Binder edits against a SocA-like Panacea domain

The binder covers a surface built from the target's N-terminal stretch, a helix end with its adjoining loop, and an acidic helix near the C-terminus. The target is an antitoxin SocA-like Panacea domain-containing protein from Pseudomonadota, and the binder is a 66-residue, three-helix miniprotein. All structures and binding outcomes here are computational predictions, not experimental measurements.

Target sequence: MRISNLKMQEITFSPSKALESLLYLASKLQDPDIHTLLKLRYFADKAHLSRYGFLASGDKYFAMQFGPVASNTYNIIRAARGEKNDWIHPAFIEAVNGNLEISKDNHKVKALRKPNTELLSKADMECLDEAISEFGSMSFPERTAISHDAAWMTASEAAANDGVDAGHMSVTSIAKTLSNREEILELLQN

Starting binder: MKKTYTDEEIEKQLKKFVKEMEKAIKNKKSVISIMLDAKKFAQTTEQDEDQIIKYIRSLIQEVLRR

Each mutant is compared with the template, the best design so far. Edits are always to the binder, and target residues are identified as such.

The first mutant, Lys29→Glu with Leu36→Arg, is expected to reduce affinity. Leu36, in helix 2, rests against the target's Glu183, Glu186 and Leu187. Arginine forms salt bridges with both glutamates but no longer touches Leu187, and exposed charge pairs may not repay lost nonpolar contact. Loop position 29 stays peripheral, though its charge reversal could also matter.

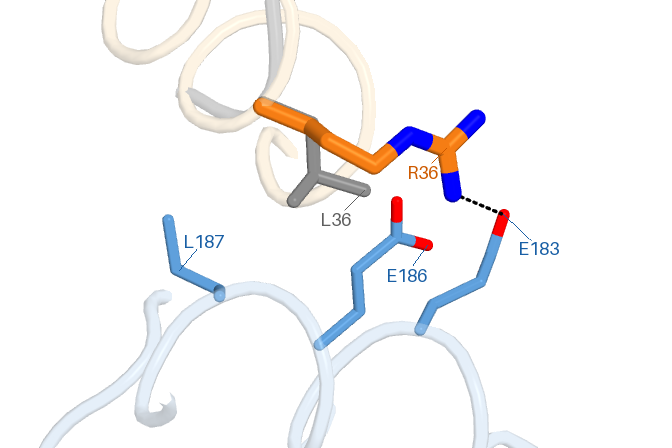
Leu36→Arg beside the target's Glu183, Glu186 and Leu187, with the old side chain gray, the new one orange and target residues blue. The close-ups each come from a single predicted structure, whose polar contacts are dashed; the description keeps to bonds found in a majority of the models.

Arg57→Gln leaves predicted affinity about the same. In this template the helix 3 arginine only grazes the target's Leu187, and glutamine finds no lasting partner, so there seems little to lose.

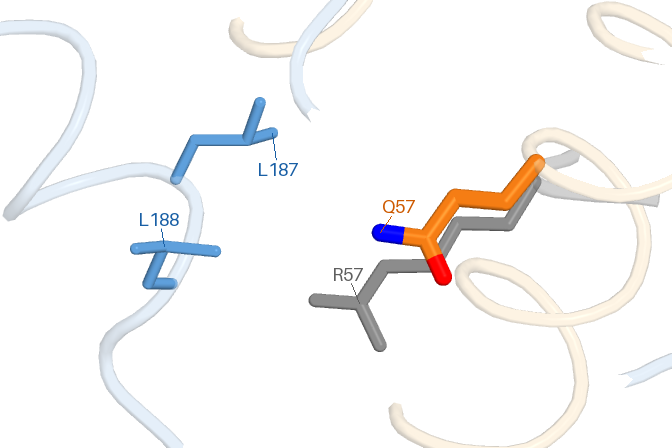
Arg57→Gln with the target's Leu187 and Leu188.

With Ile10→Met, the binder is far less likely to bind, by the model. Ile10, in helix 1, lies against the target's Ile3, whereas the mutant cannot be placed reliably. The branched side chain may support local packing that flexible methionine cannot.

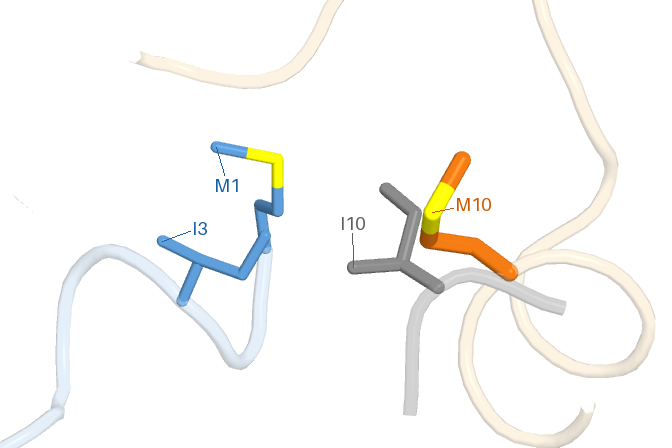
Ile10→Met, laid onto the template's pose, near the target's Met1 and Ile3.

The calculation is indifferent to Gln51→Asn. This helix 3 residue trades a glancing touch on the target's Ile3 and Ser4 for one on its Leu6, so both amides appear marginal.

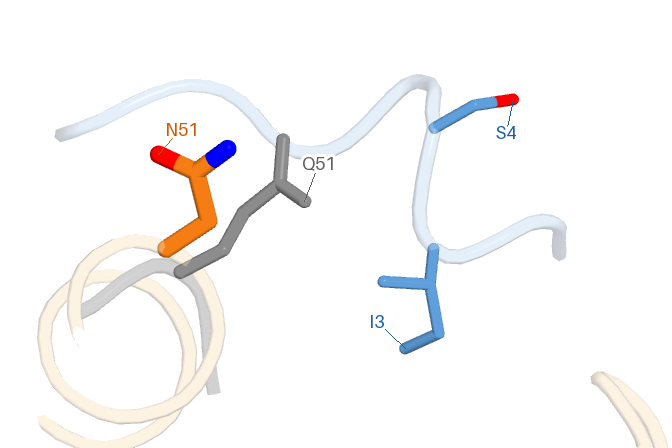
Gln51→Asn with the target's Ile3 and Ser4.

Gln47→Met is strongly disfavored by the calculation. The loop glutamine leans on the target's Met1, and with methionine the complex has no dependable arrangement. That modest contact does not explain so large an effect.

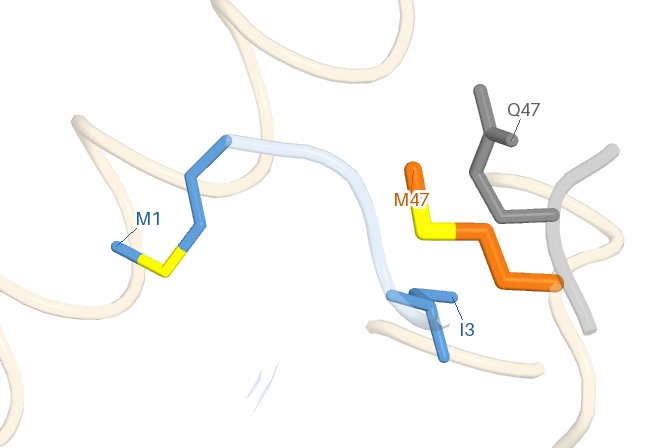
Gln47→Met with the target's Met1 and Ile3.

Together, Glu11→Leu, Ile32→Val, Tyr55→Ala and Arg65→Tyr make little difference to predicted affinity. In helix 2, the smaller Val32 keeps the target's Glu183 and Ile184 but loses its Arg51 and Tyr52. Ala55 still meets the target's Leu6, and Leu11 newly reaches its Met1 and Leu6. Tyr65 hydrogen-bonds to the target's Lys17 and lies along its Leu120 and Ser121. Gains and losses may cancel.

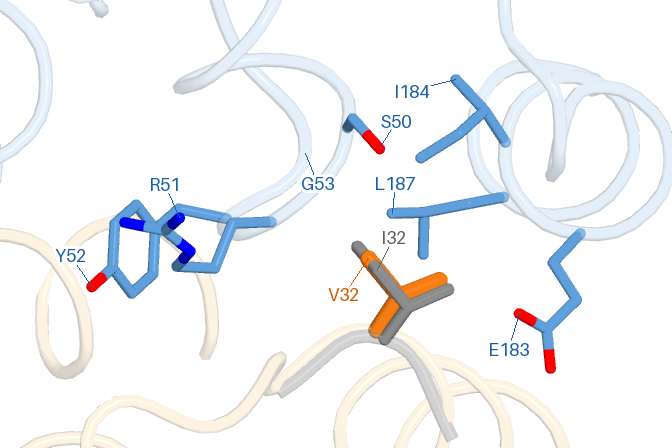
Ile32→Val among the target's Arg51, Tyr52, Glu183 and Ile184.

Gln47→Arg is about as likely to bind as the template, by the model. Contact shifts from the target's Met1 to its Ile3. Since arginine is tolerated and methionine is not, this loop position may need a polar side chain.

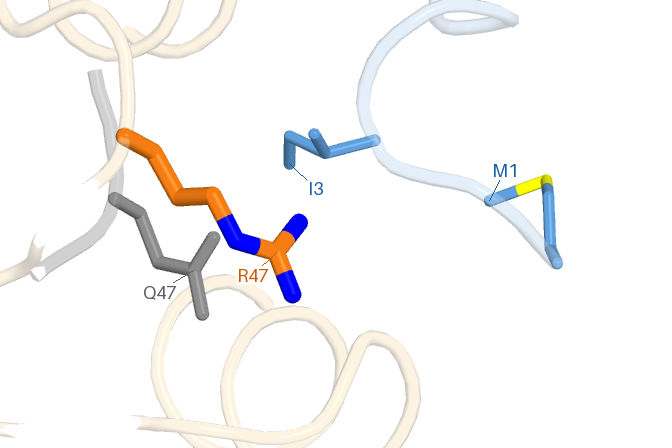
Gln47→Arg with the target's Met1 and Ile3.

Pairing Glu8→Arg with Ile32→Ser is expected to reduce affinity sharply. Glu8 has no stable partner on the target, while Ile32 nestles among the target's Arg51, Tyr52, Glu183 and Ile184. The mutant has no convincing binding mode. Small, polar serine plausibly leaves that site unfilled, although the charge reversal may contribute.

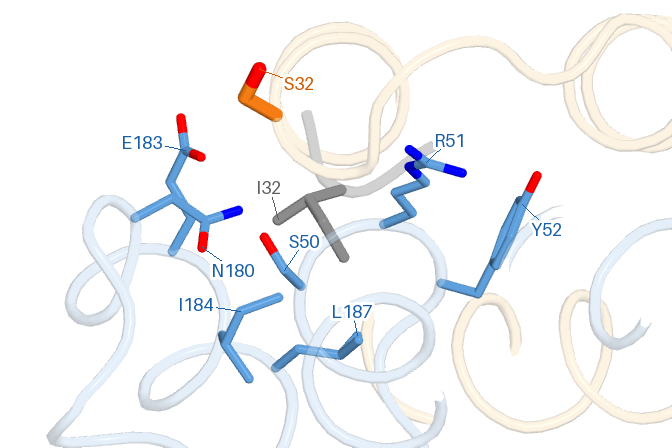
Ile32→Ser with the target's Arg51, Tyr52, Ile184 and neighbors.

Val18→Ile with Leu59→Ala is favored by the calculation and becomes the template. Neither position, in helices 1 and 3 respectively, holds a target contact before or after. The benefit may come from how the binder's own helices fit together.

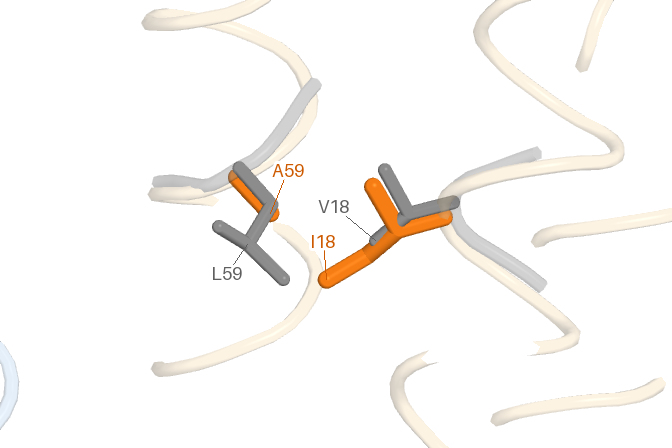
Val18→Ile and Leu59→Ala, with no target residue close enough to draw.

The set Lys19→Asp, Met35→Leu, Tyr55→Gln and Gln61→Ile is expected to enhance affinity, and all four are carried forward. Gln61, in helix 3, hydrogen-bonds to the backbone of the target's Gln9 and touches its Ile11 and Phe54. Isoleucine gives up that bond and lies along the target's Gln9, Glu10 and Ile11. Position 55 moves from the target's Leu6 to its Ile3 and Met8, position 35 stays on its Leu187, and position 19 remains out of contact. No single edit can claim the gain.

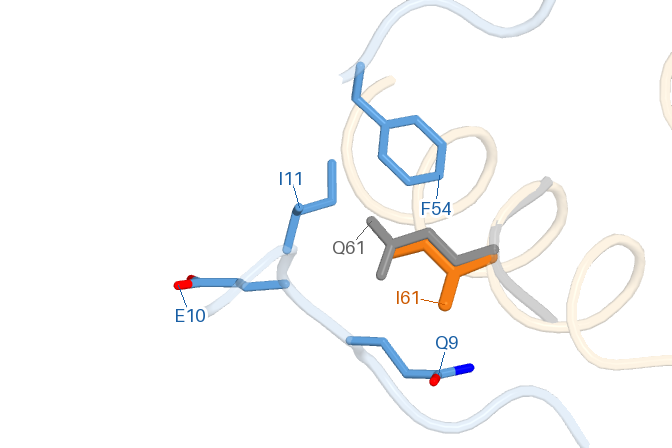
Gln61→Ile with the target's Gln9, Glu10, Ile11 and Phe54.

Glu62→Pro makes the binder less likely to bind, by the model. The glutamate's contact with the target's Met1 and Leu6 disappears, and the binder's Ile60 leaves the target's Phe54. New hydrogen bonds elsewhere evidently do not compensate. Proline lacks a backbone NH and probably distorts helix 3.

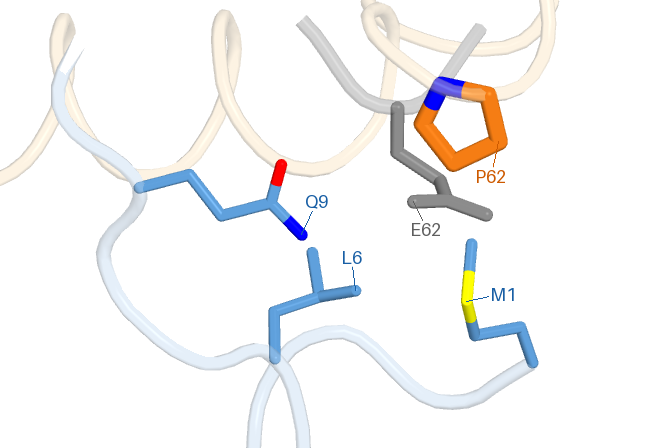
Glu62→Pro with the target's Met1, Leu6 and Gln9.

Leu35→Trp is favored by the calculation and joins the template. Leucine reaches only the target's Leu187, while the broad indole ring also covers its Gly53 and Phe54, apparently filling the space between two target segments. The binder's Lys39 gains a salt bridge to the target's Glu186, and the binder's Arg57 a hydrogen bond to the target's Gln9 backbone.

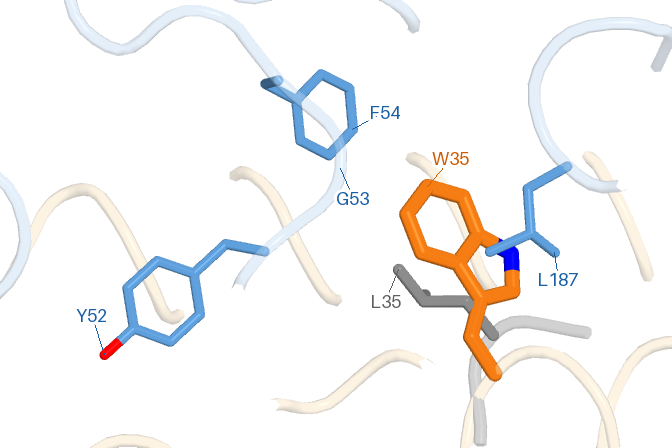
Leu35→Trp with the target's Tyr52, Gly53, Phe54 and Leu187.

Arg66→Pro has essentially no effect on expected affinity. Arginine brushes the target's Ser121 and Lys122, whereas proline settles against its Leu119, Leu120 and Ser121. At the end of the chain, proline has little helix to disturb.

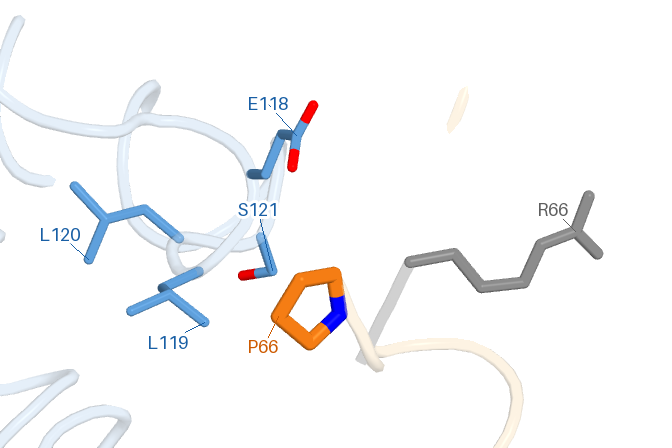
Arg66→Pro beside the target's Glu118 through Ser121.

Combining Leu14→Gln, Glu22→Pro, Lys39→Asn and Glu62→Arg is expected to reduce affinity greatly. In the template, Leu14 touches the target's Ile3, Lys39 holds its Glu186 through both charge and backbone, and positions 22 and 62 make little or no contact. The model cannot place this mutant with confidence. Lost contacts or a proline within helix 1 could be responsible.

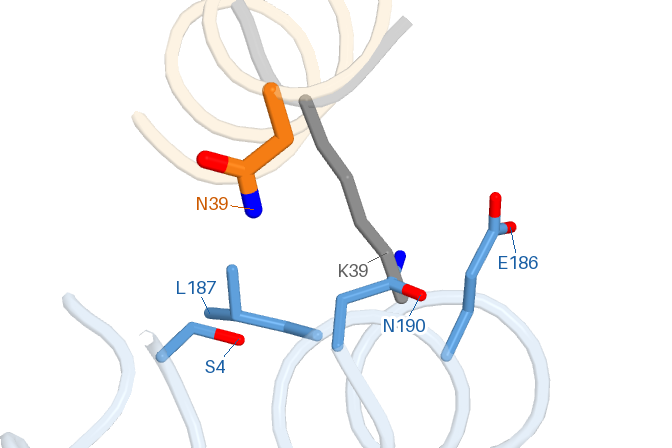
Lys39→Asn with the target's Glu186, Leu187 and Asn190.

Lys28→Arg plus Glu62→Lys is disfavored by the calculation. In the loop, Arg28 keeps lysine's contact with the target's Glu126 and adds a salt bridge. Lys62 loses a faint touch on the target's Leu6, and the binder's Ser58 leaves that leucine too. Every mutant replacing Glu62 is predicted to be worse, hinting that the glutamate matters, though only proline is tested alone.

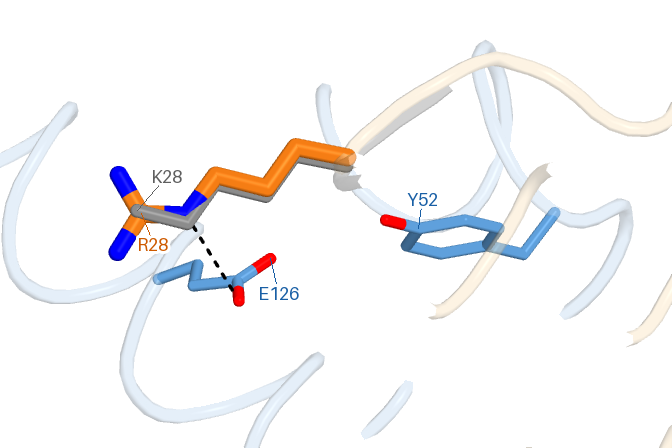
Lys28→Arg with the target's Tyr52 and Glu126.

The mutant with Glu22→Ile and Arg57→Lys is less likely to bind, by the model. Arg57 now hydrogen-bonds to the target's Gln9 backbone, pairs with its Glu10 and lies on its Phe54. Lysine keeps the charge but none of these contacts, and position 22 stays off the interface. The guanidinium group probably matters in this template, unlike the starting design, where it is scarcely engaged.

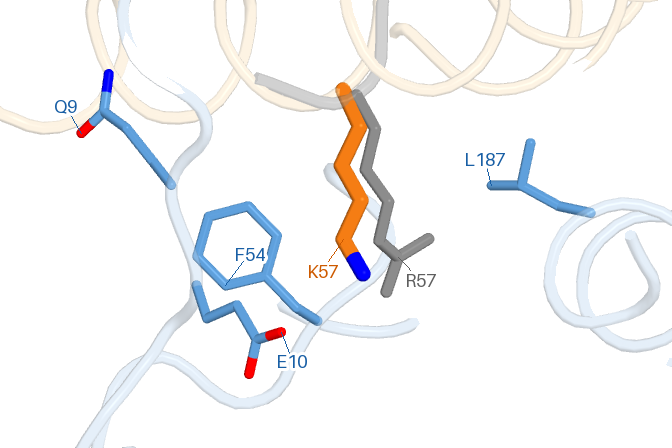
Arg57→Lys with the target's Gln9, Glu10, Phe54 and Leu187.

Lys15→Met, Lys29→Thr, Ser58→Met and Val63→Lys together bring a large drop in expected affinity. Ser58 hydrogen-bonds to the target's Gln9 and the backbone of its Met8. Methionine, having no hydroxyl, merely rests on the target's Lys7 and Gln9, and the binder's Arg57 loses its polar links as well. The other edited positions make little or no contact, but could affect the fold.

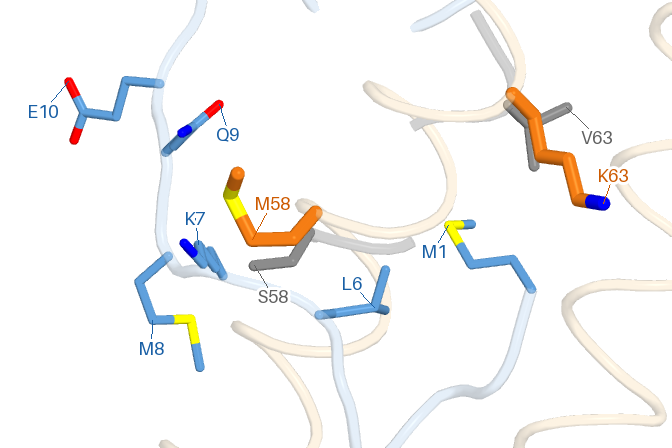
Ser58→Met and Val63→Lys near the target's Leu6 through Glu10.

Trp35→Arg with Gln51→Leu is neither favored nor disfavored by the calculation. Arginine retains contact with the target's Phe54 and Leu187 and hydrogen-bonds to the backbone of its Tyr52, while Leu51 just skims its Met8. Reach may therefore count for more than aromaticity at position 35.

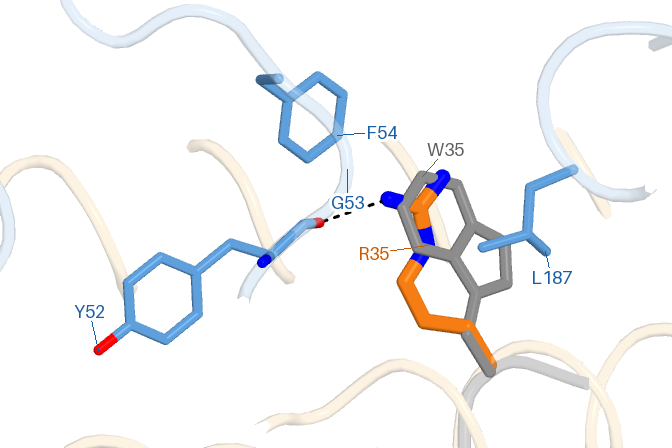
Trp35→Arg with the target's Tyr52, Gly53, Phe54 and Leu187.

The best design overall carries Val18→Ile, Lys19→Asp, Met35→Trp, Tyr55→Gln, Leu59→Ala and Gln61→Ile. It is far more likely to bind than the starting design, by the model, and its interface is predicted with confidence.

Final binder: MKKTYTDEEIEKQLKKFIDEMEKAIKNKKSVISIWLDAKKFAQTTEQDEDQIIKQIRSAIIEVLRR

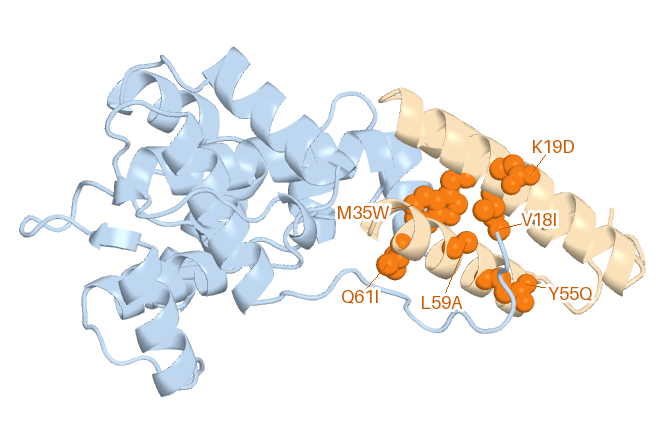
The final complex, with the target pale blue, the binder pale orange and side chains that differ from the start as orange spheres.

On this target, the predictions favor a nonpolar center. The binder's Ile32 and Leu36 cover the target's C-terminal helix around Leu187, and a large side chain at binder position 35, tryptophan or possibly arginine, spans to the target's Phe54. The binder's Ile60, Ile61 and Leu64 also gather on that phenylalanine, while its Ser30 and Val31 hydrogen-bond to the target's Arg51 backbone.

Around this center, the favored design uses specific polar groups: its Lys39 for the target's Glu186, and its Arg57 and small Ser58 for the target's Met8 through Glu10. The predictions also support keeping the binder's Ile10, Glu62 and a polar residue at 47. They argue against proline inside helices and, less firmly because those edits come in groups, against serine at 32, lysine at 57, bulk at 58, or trading Leu36's nonpolar contact for salt bridges.